# Designing a nanobody against thioredoxin-2

A site that mixes oily side chains, exposed loop backbone and acidic groups poses a chemical problem: a binder has to cover the nonpolar surface without leaving polar atoms buried and unpaired. The target here, thioredoxin-2 from Drosophila yakuba, presented such a site to a nanobody.

Target sequence: MVYQIKDKADLNGQLTKASGKLVVLDFFATWCGPCKMISPKLAELSTQYADTVVVLKVDVDECEDIAMEYNISSMPTFVFLKNGVKVEEFAGANAQRLEDVIKANI

Starting nanobody sequence: QLQLVETGGGLVKPGGSLRLSCVVSGFNIIIYIMAWVRQAPGKELEWVSSILAFAGKIYYEDSVKGRFTISTDNAKNTLYLQMSSLKPEDTAVYYCARLKGDSYYDVDGITHWGQGTQVTVSS

The two are predicted to dock like this:
Amino acid sequence: MVYQIKDKADLNGQLTKASGKLVVLDFFATWCGPCKMISPKLAELSTQYADTVVVLKVDVDECEDIAMEYNISSMPTFVFLKNGVKVEEFAGANAQRLEDVIKANI
Amino acid sequence: QLQLVETGGGLVKPGGSLRLSCVVSGFNIIIYIMAWVRQAPGKELEWVSSILAFAGKIYYEDSVKGRFTISTDNAKNTLYLQMSSLKPEDTAVYYCARLKGDSYYDVDGITHWGQGTQVTVSS
């Protein structure tokens, strides 16, 4: 399921709830064209892998502290976490790479 | 804590040059629309230039095109305005600002700005 993070405390709570699953953090902005283009594919993957994957969206305008903590320098950026540890990160609206990384880490 | 701190203003003769700097803490400037705006004595706030660094988008108000250059040093989280061929009408307090959403030139969209730095162009 796709969930939009409200703040840092919310992110920490969602990461704890996702223990044992692959977490995909999607750093986006509502004005970012490539972010909009990949959103349907991300929603599709979140449904397809719902038992093993949690998708958390982070709006950089609303959660600038989180975006700074993760050193986000391009959008969209996808950060992949397992049990709180980053296993992969890439930027750009690459739907095939998004799916490949998910499959490799579930 | 969010801070935008402008420096580099001063007194300069017409035709001269100045470089303004804005050191930002609290957010990473590369992913936000950053701008220089200015206010001359007795006048309203005027948009000067904007940059969205990660997308390579740069815009200038018509009267400064070819004379001013906006840029960033992303490693230092610093926004610059290189001003050349300065004219008396460029006299103003210059502010570093962050704009909301997809507005590149709307001064009503400023969400954060600094204290300003005075630029005076006089004979």

All structures and binding changes were computed predictions, not measurements. Residues are numbered sequentially along each chain, not by an antibody scheme.

In the starting model, the nanobody's CDR1 loop lay against target Val60, Ile72 and Ser73. Binder Leu52 and Phe54 in CDR2 and Asp102 in CDR3 gathered around target Trp31, while binder Arg98 paired with target Asp61 and Glu64. Each variant was made from the best design so far, called the working design.

1. With I30N+Y32R in place, predicted binding was stronger than for the starting design. In CDR1, Asn30 kept isoleucine's contact with target Ser73 and added a hydrogen bond to its backbone. Arg32 preserved tyrosine's hydrogen bond to the target's Val60 backbone and formed salt bridges with Asp61 and Glu64, replacing binder Arg98 at Asp61. A positive charge beside two acids and an amide beside exposed backbone both made chemical sense, although neither was tested alone. Both mutations were carried forward.

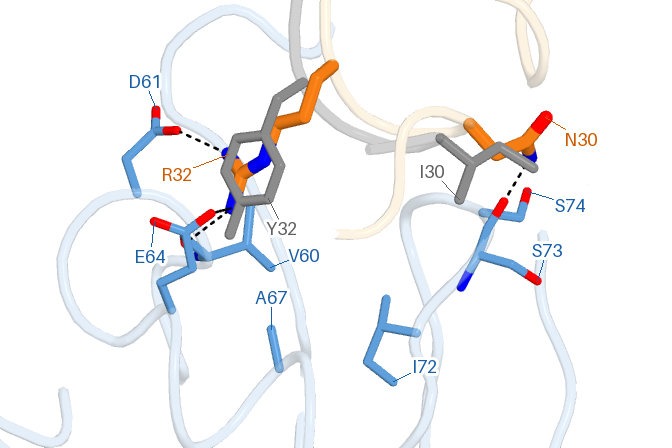
Y32R and I30N near target Val60, Asp61, Glu64 and Ser73, with old side chains gray, new ones orange and target residues blue. Throughout, dashed lines are the polar contacts of just the one model drawn; the text goes by what most predictions agree on, which may be fewer bonds.

2. In the computational screen, N30G+R32Y was predicted to weaken binding. Binder Gly30 had no lasting hold on target Ser73. Tyr32 still bonded to the target's Val60 backbone but, being neutral, could not form salt bridges. Binder Arg98 regained target Asp61, apparently without making up the loss, and the working design was retained.

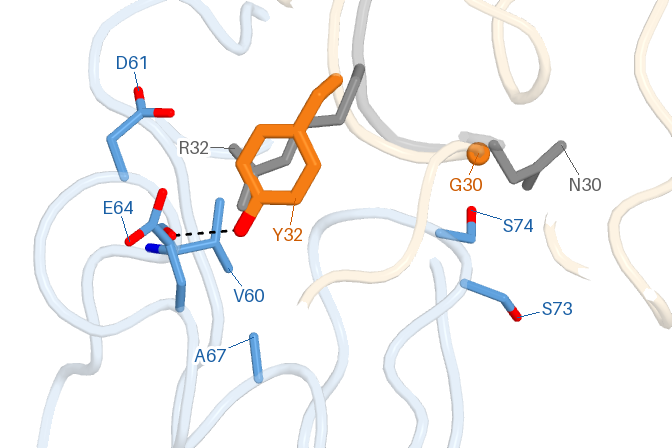
R32Y and N30G with target Val60, Asp61, Glu64 and Ser73.

3. With N28T+I31L+R32Y, modelled binding went down. Binder Asn28 had rested on target Ser73, whereas Thr28 only grazed Met68 and Ile72. Leu31 kept most of isoleucine's packing but missed target Met75, and Tyr32 again gave up the salt bridges. Any of these CDR1 changes could have contributed, and none was kept.

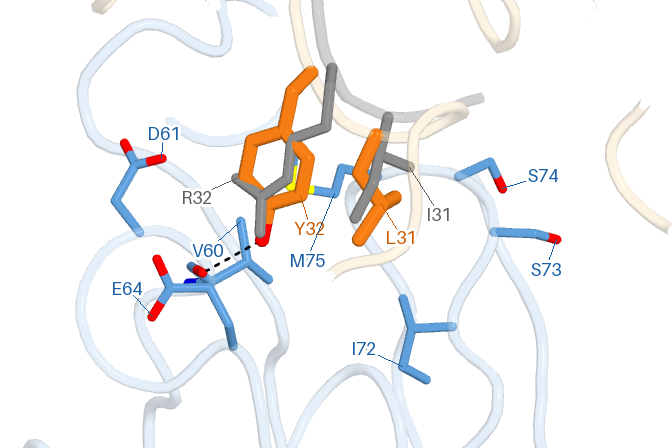
I31L and R32Y with target Val60, Asp61, Glu64 and Ile72 through Met75.

4. Between the working design and the R98H+G101M variant, the better predicted binder was the working design, by far. In CDR3, Arg98 had paired with target Glu64, and Gly101 had sat at the edge of target Trp31. The variant could not be placed reliably, so its contacts were unknown. A shorter, mostly neutral histidine may have broken the charge pair, or methionine may have crowded the tryptophan.

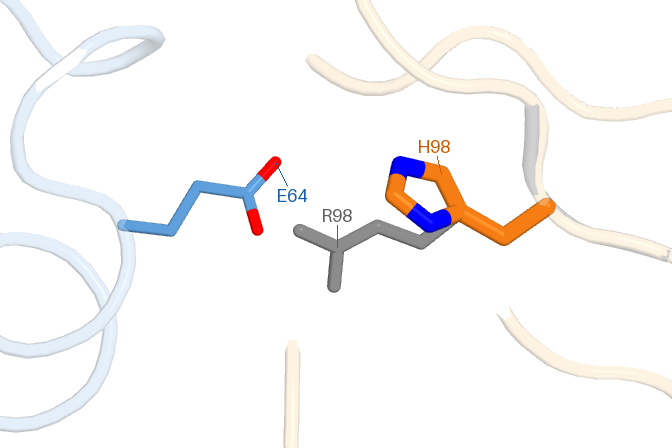
R98H and target Glu64, with the old binder laid onto the new pose.

5. The R32V+F54S+D102F variant sharply reduced predicted binding and was set aside. It removed the binder arginine that engaged target Asp61 and Glu64, the aromatic ring that covered target Trp31, Ser74 and Met75, and the aspartate beside Trp31. No trustworthy arrangement emerged, and with all three loops altered, no single mutation could be blamed.

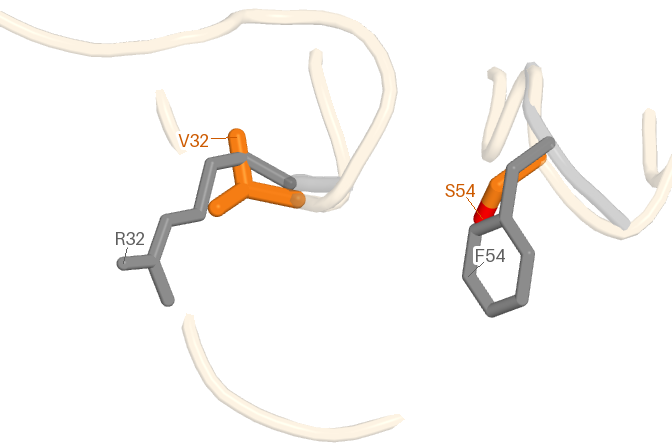
R32V and F54S, with the old binder laid onto the new pose and no target residue near enough to draw.

6. For I33V+A55L+Y104F, the direction of predicted binding was steeply upward. In CDR2, Ala55 had made no persistent contact, but the longer Leu55 reached target Pro34, whose nonpolar ring suits a hydrocarbon partner. Binder positions 33 and 104 had no stable target contact before or after. Leucine thus offered the most visible explanation, though the other mutations may have helped shape the loops. All three entered the working design.

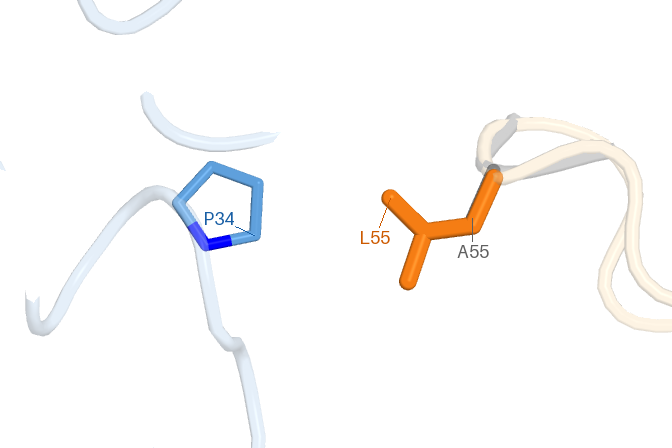
A55L with target Pro34.

7. With F54G+G101K+S103D in place, computed binding was far weaker than for the working design. Binder Phe54 had spanned target Trp31, Cys32, Ser74 and Met75, while Gly101 was peripheral and Ser103 had no regular partner. The variant had no dependable pose and was dropped. Losing the ring was a plausible cause, since glycine cannot fill its space, but the new CDR3 charges could also have mattered.

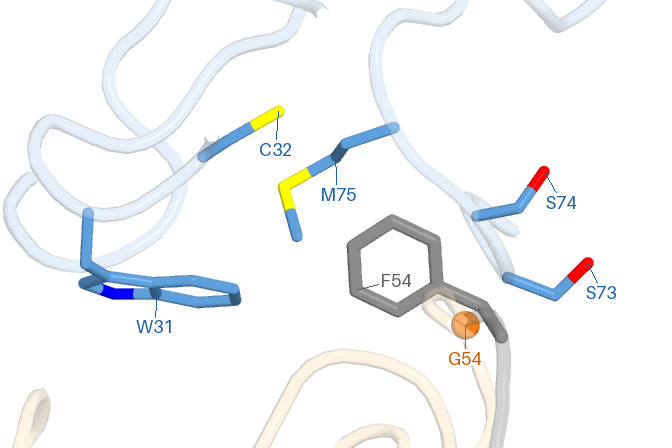
F54G with target Trp31, Cys32, Ser73, Ser74 and Met75.

8. The screen predicted that F27T+I31Y would greatly weaken binding. Binder Phe27 had only brushed target Glu64 and Met68, whereas Ile31 had nestled among target Val60, Ser73, Ser74 and Met75. The new placement was too uncertain to interpret. Tyrosine may have been too bulky for that spot, or Phe27 may have supported CDR1. Neither mutation was adopted.

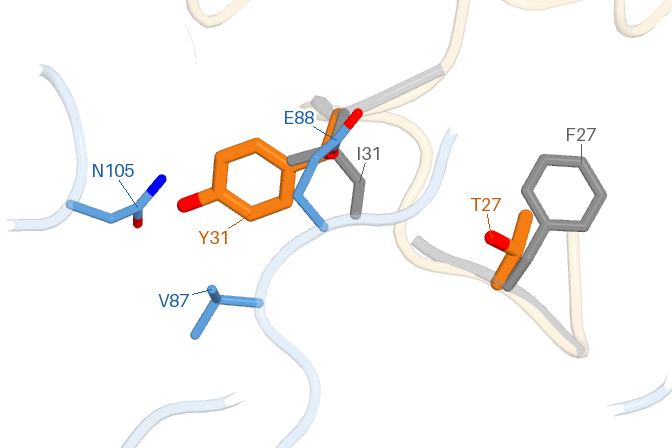
I31Y and F27T with target Val87, Glu88 and Asn105, the old binder laid onto the new pose.

9. With V107L+D108S, predicted binding went up slightly. Neither CDR3 position consistently touched the target before or after, so the contacts did not explain this small gain. Both mutations joined the working design.

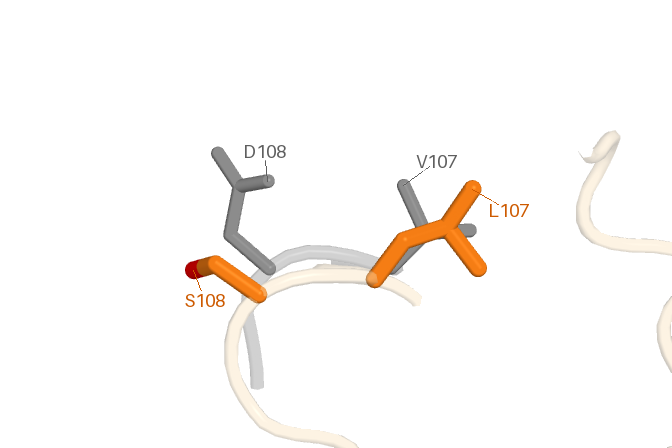
V107L and D108S, with no target residue near enough to draw.

10. Of the working design and the F54V+R98E variant, the former was expected to bind far better and was kept. The variant found no convincing position on the target. Valine offered less surface than binder Phe54 had spread over target Trp31 and its neighbours, and glutamate reversed the charge that had paired with target Glu64. Poorer packing and repulsion were both reasonable inferences.

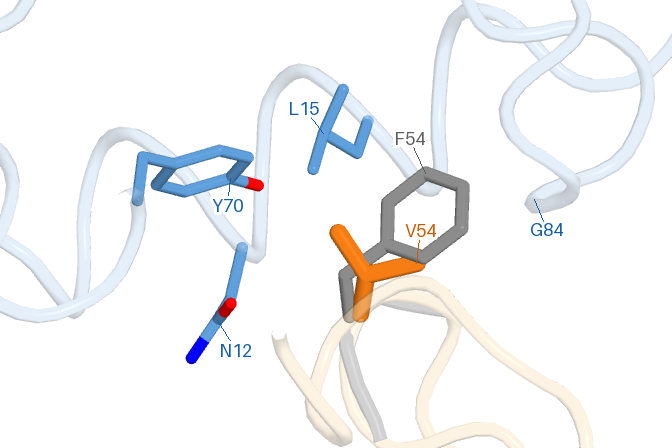
F54V with target Asn12, Leu15, Tyr70 and Gly84, the old binder laid onto the new pose.

11. The F27V+G101F variant greatly reduced modelled binding and was discarded. Binder Val27, like phenylalanine, only skimmed target Glu64 and Met68. Phe101 now lay against target Trp31, but binder Asp102 lost that contact, and Leu55 shifted from target Pro34 to Trp31. Binder Asn28 also gained a hydrogen bond to target Asn71. New contacts therefore did not guarantee improvement, perhaps because the added ring disturbed a better arrangement.

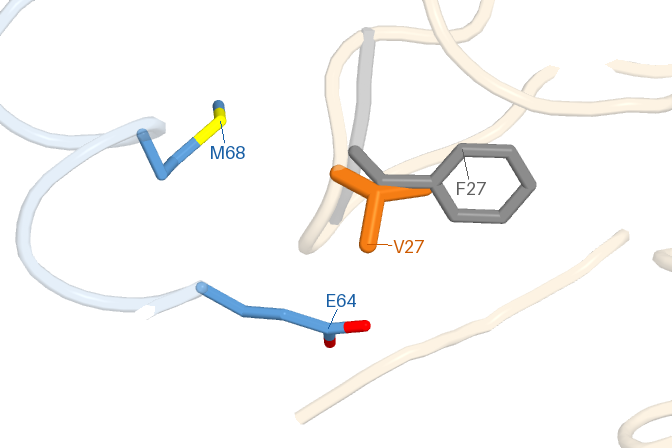
F27V with target Glu64 and Met68.

12. For N30S+R32Y+V33I, the predicted direction was sharply downward. Binder Ser30 kept the hydrogen bond to target Ser73 but lost asparagine's packing, and Tyr32 forfeited the salt bridges. Ile33, like valine, made no stable target contact. Binder Leu55, although unchanged, left target Pro34, suggesting that the effects spread to CDR2. The working design stood.

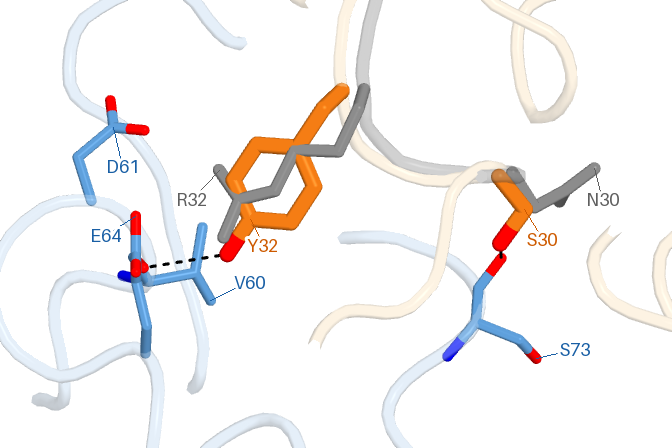
R32Y and N30S with target Val60, Asp61, Glu64 and Ser73.

13. With K57N+S108D+G109A in place, predicted binding was about the same as for the working design, which was retained. Neither position 57 in CDR2 nor 108 and 109 in CDR3 engaged the target steadily in either design, consistent with their tolerating this combination.

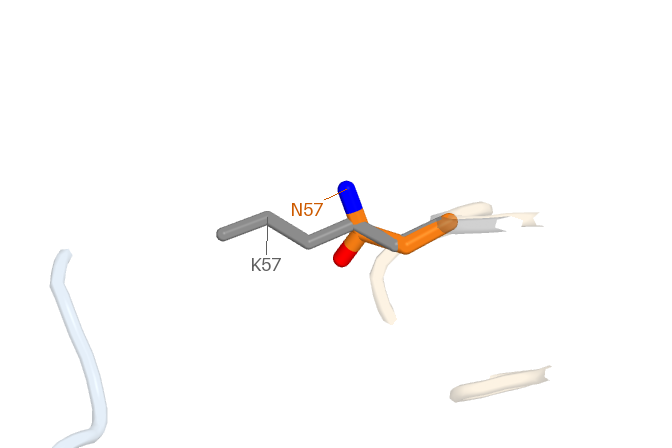
K57N, with no target residue near enough to draw.

14. In the screen, N30G+R32Y+L55A was predicted to weaken binding greatly. The binder lost Asn30's hydrogen bond to target Ser73, Arg32's salt bridges and Leu55's contact with target Pro34. Binder Asn28 bonded to the target's Ile72 backbone and Arg98 recovered target Asp61, but these gains seemed insufficient. The variant was not kept.

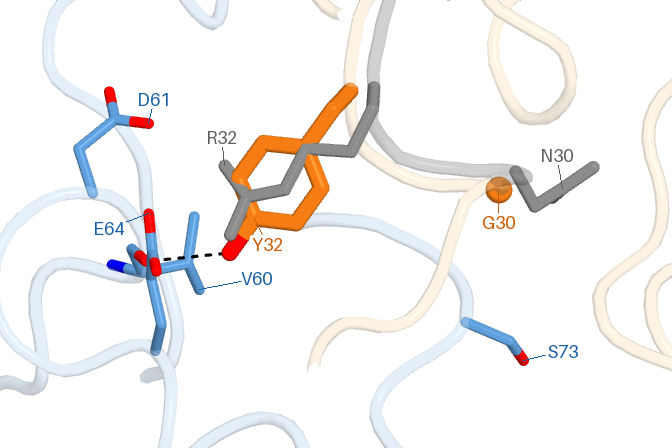
R32Y and N30G with target Val60, Asp61, Glu64 and Ser73.

The best design overall was variant 9, carrying I30N+Y32R+I33V+A55L+Y104F+V107L+D108S. It was predicted to bind far better than the start, with a confidently modelled interface.

Final sequence: QLQLVETGGGLVKPGGSLRLSCVVSGFNINIRVMAWVRQAPGKELEWVSSILAFLGKIYYEDSVKGRFTISTDNAKNTLYLQMSSLKPEDTAVYYCARLKGDSFYDLSGITHWGQGTQVTVSS

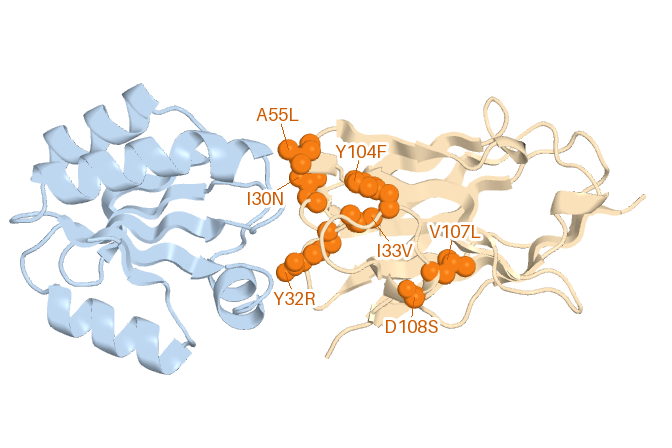
The whole final complex, with the target pale blue, the binder pale orange and side chains that differ from the start as orange spheres.

For this target, the predictions favored arginines at binder positions 32 and 98, facing the acidic patch of target Asp61 and Glu64. Along the target loop from Ile72 to Met75, they favored a hydrogen-bonding Asn30 and a branched, nonpolar Ile31, with Asn28 alongside. Around target Trp31, they favored aromatic Phe54 together with Leu52 and Asp102, and Leu55 extending the nonpolar cover to target Pro34.

They disfavored variants that removed either positive charge, shrank Phe54, replaced Ile31 or Phe27, or put a large side chain at binder position 101. Because the mutations always came in groups, these preferences apply most securely to the combinations tried.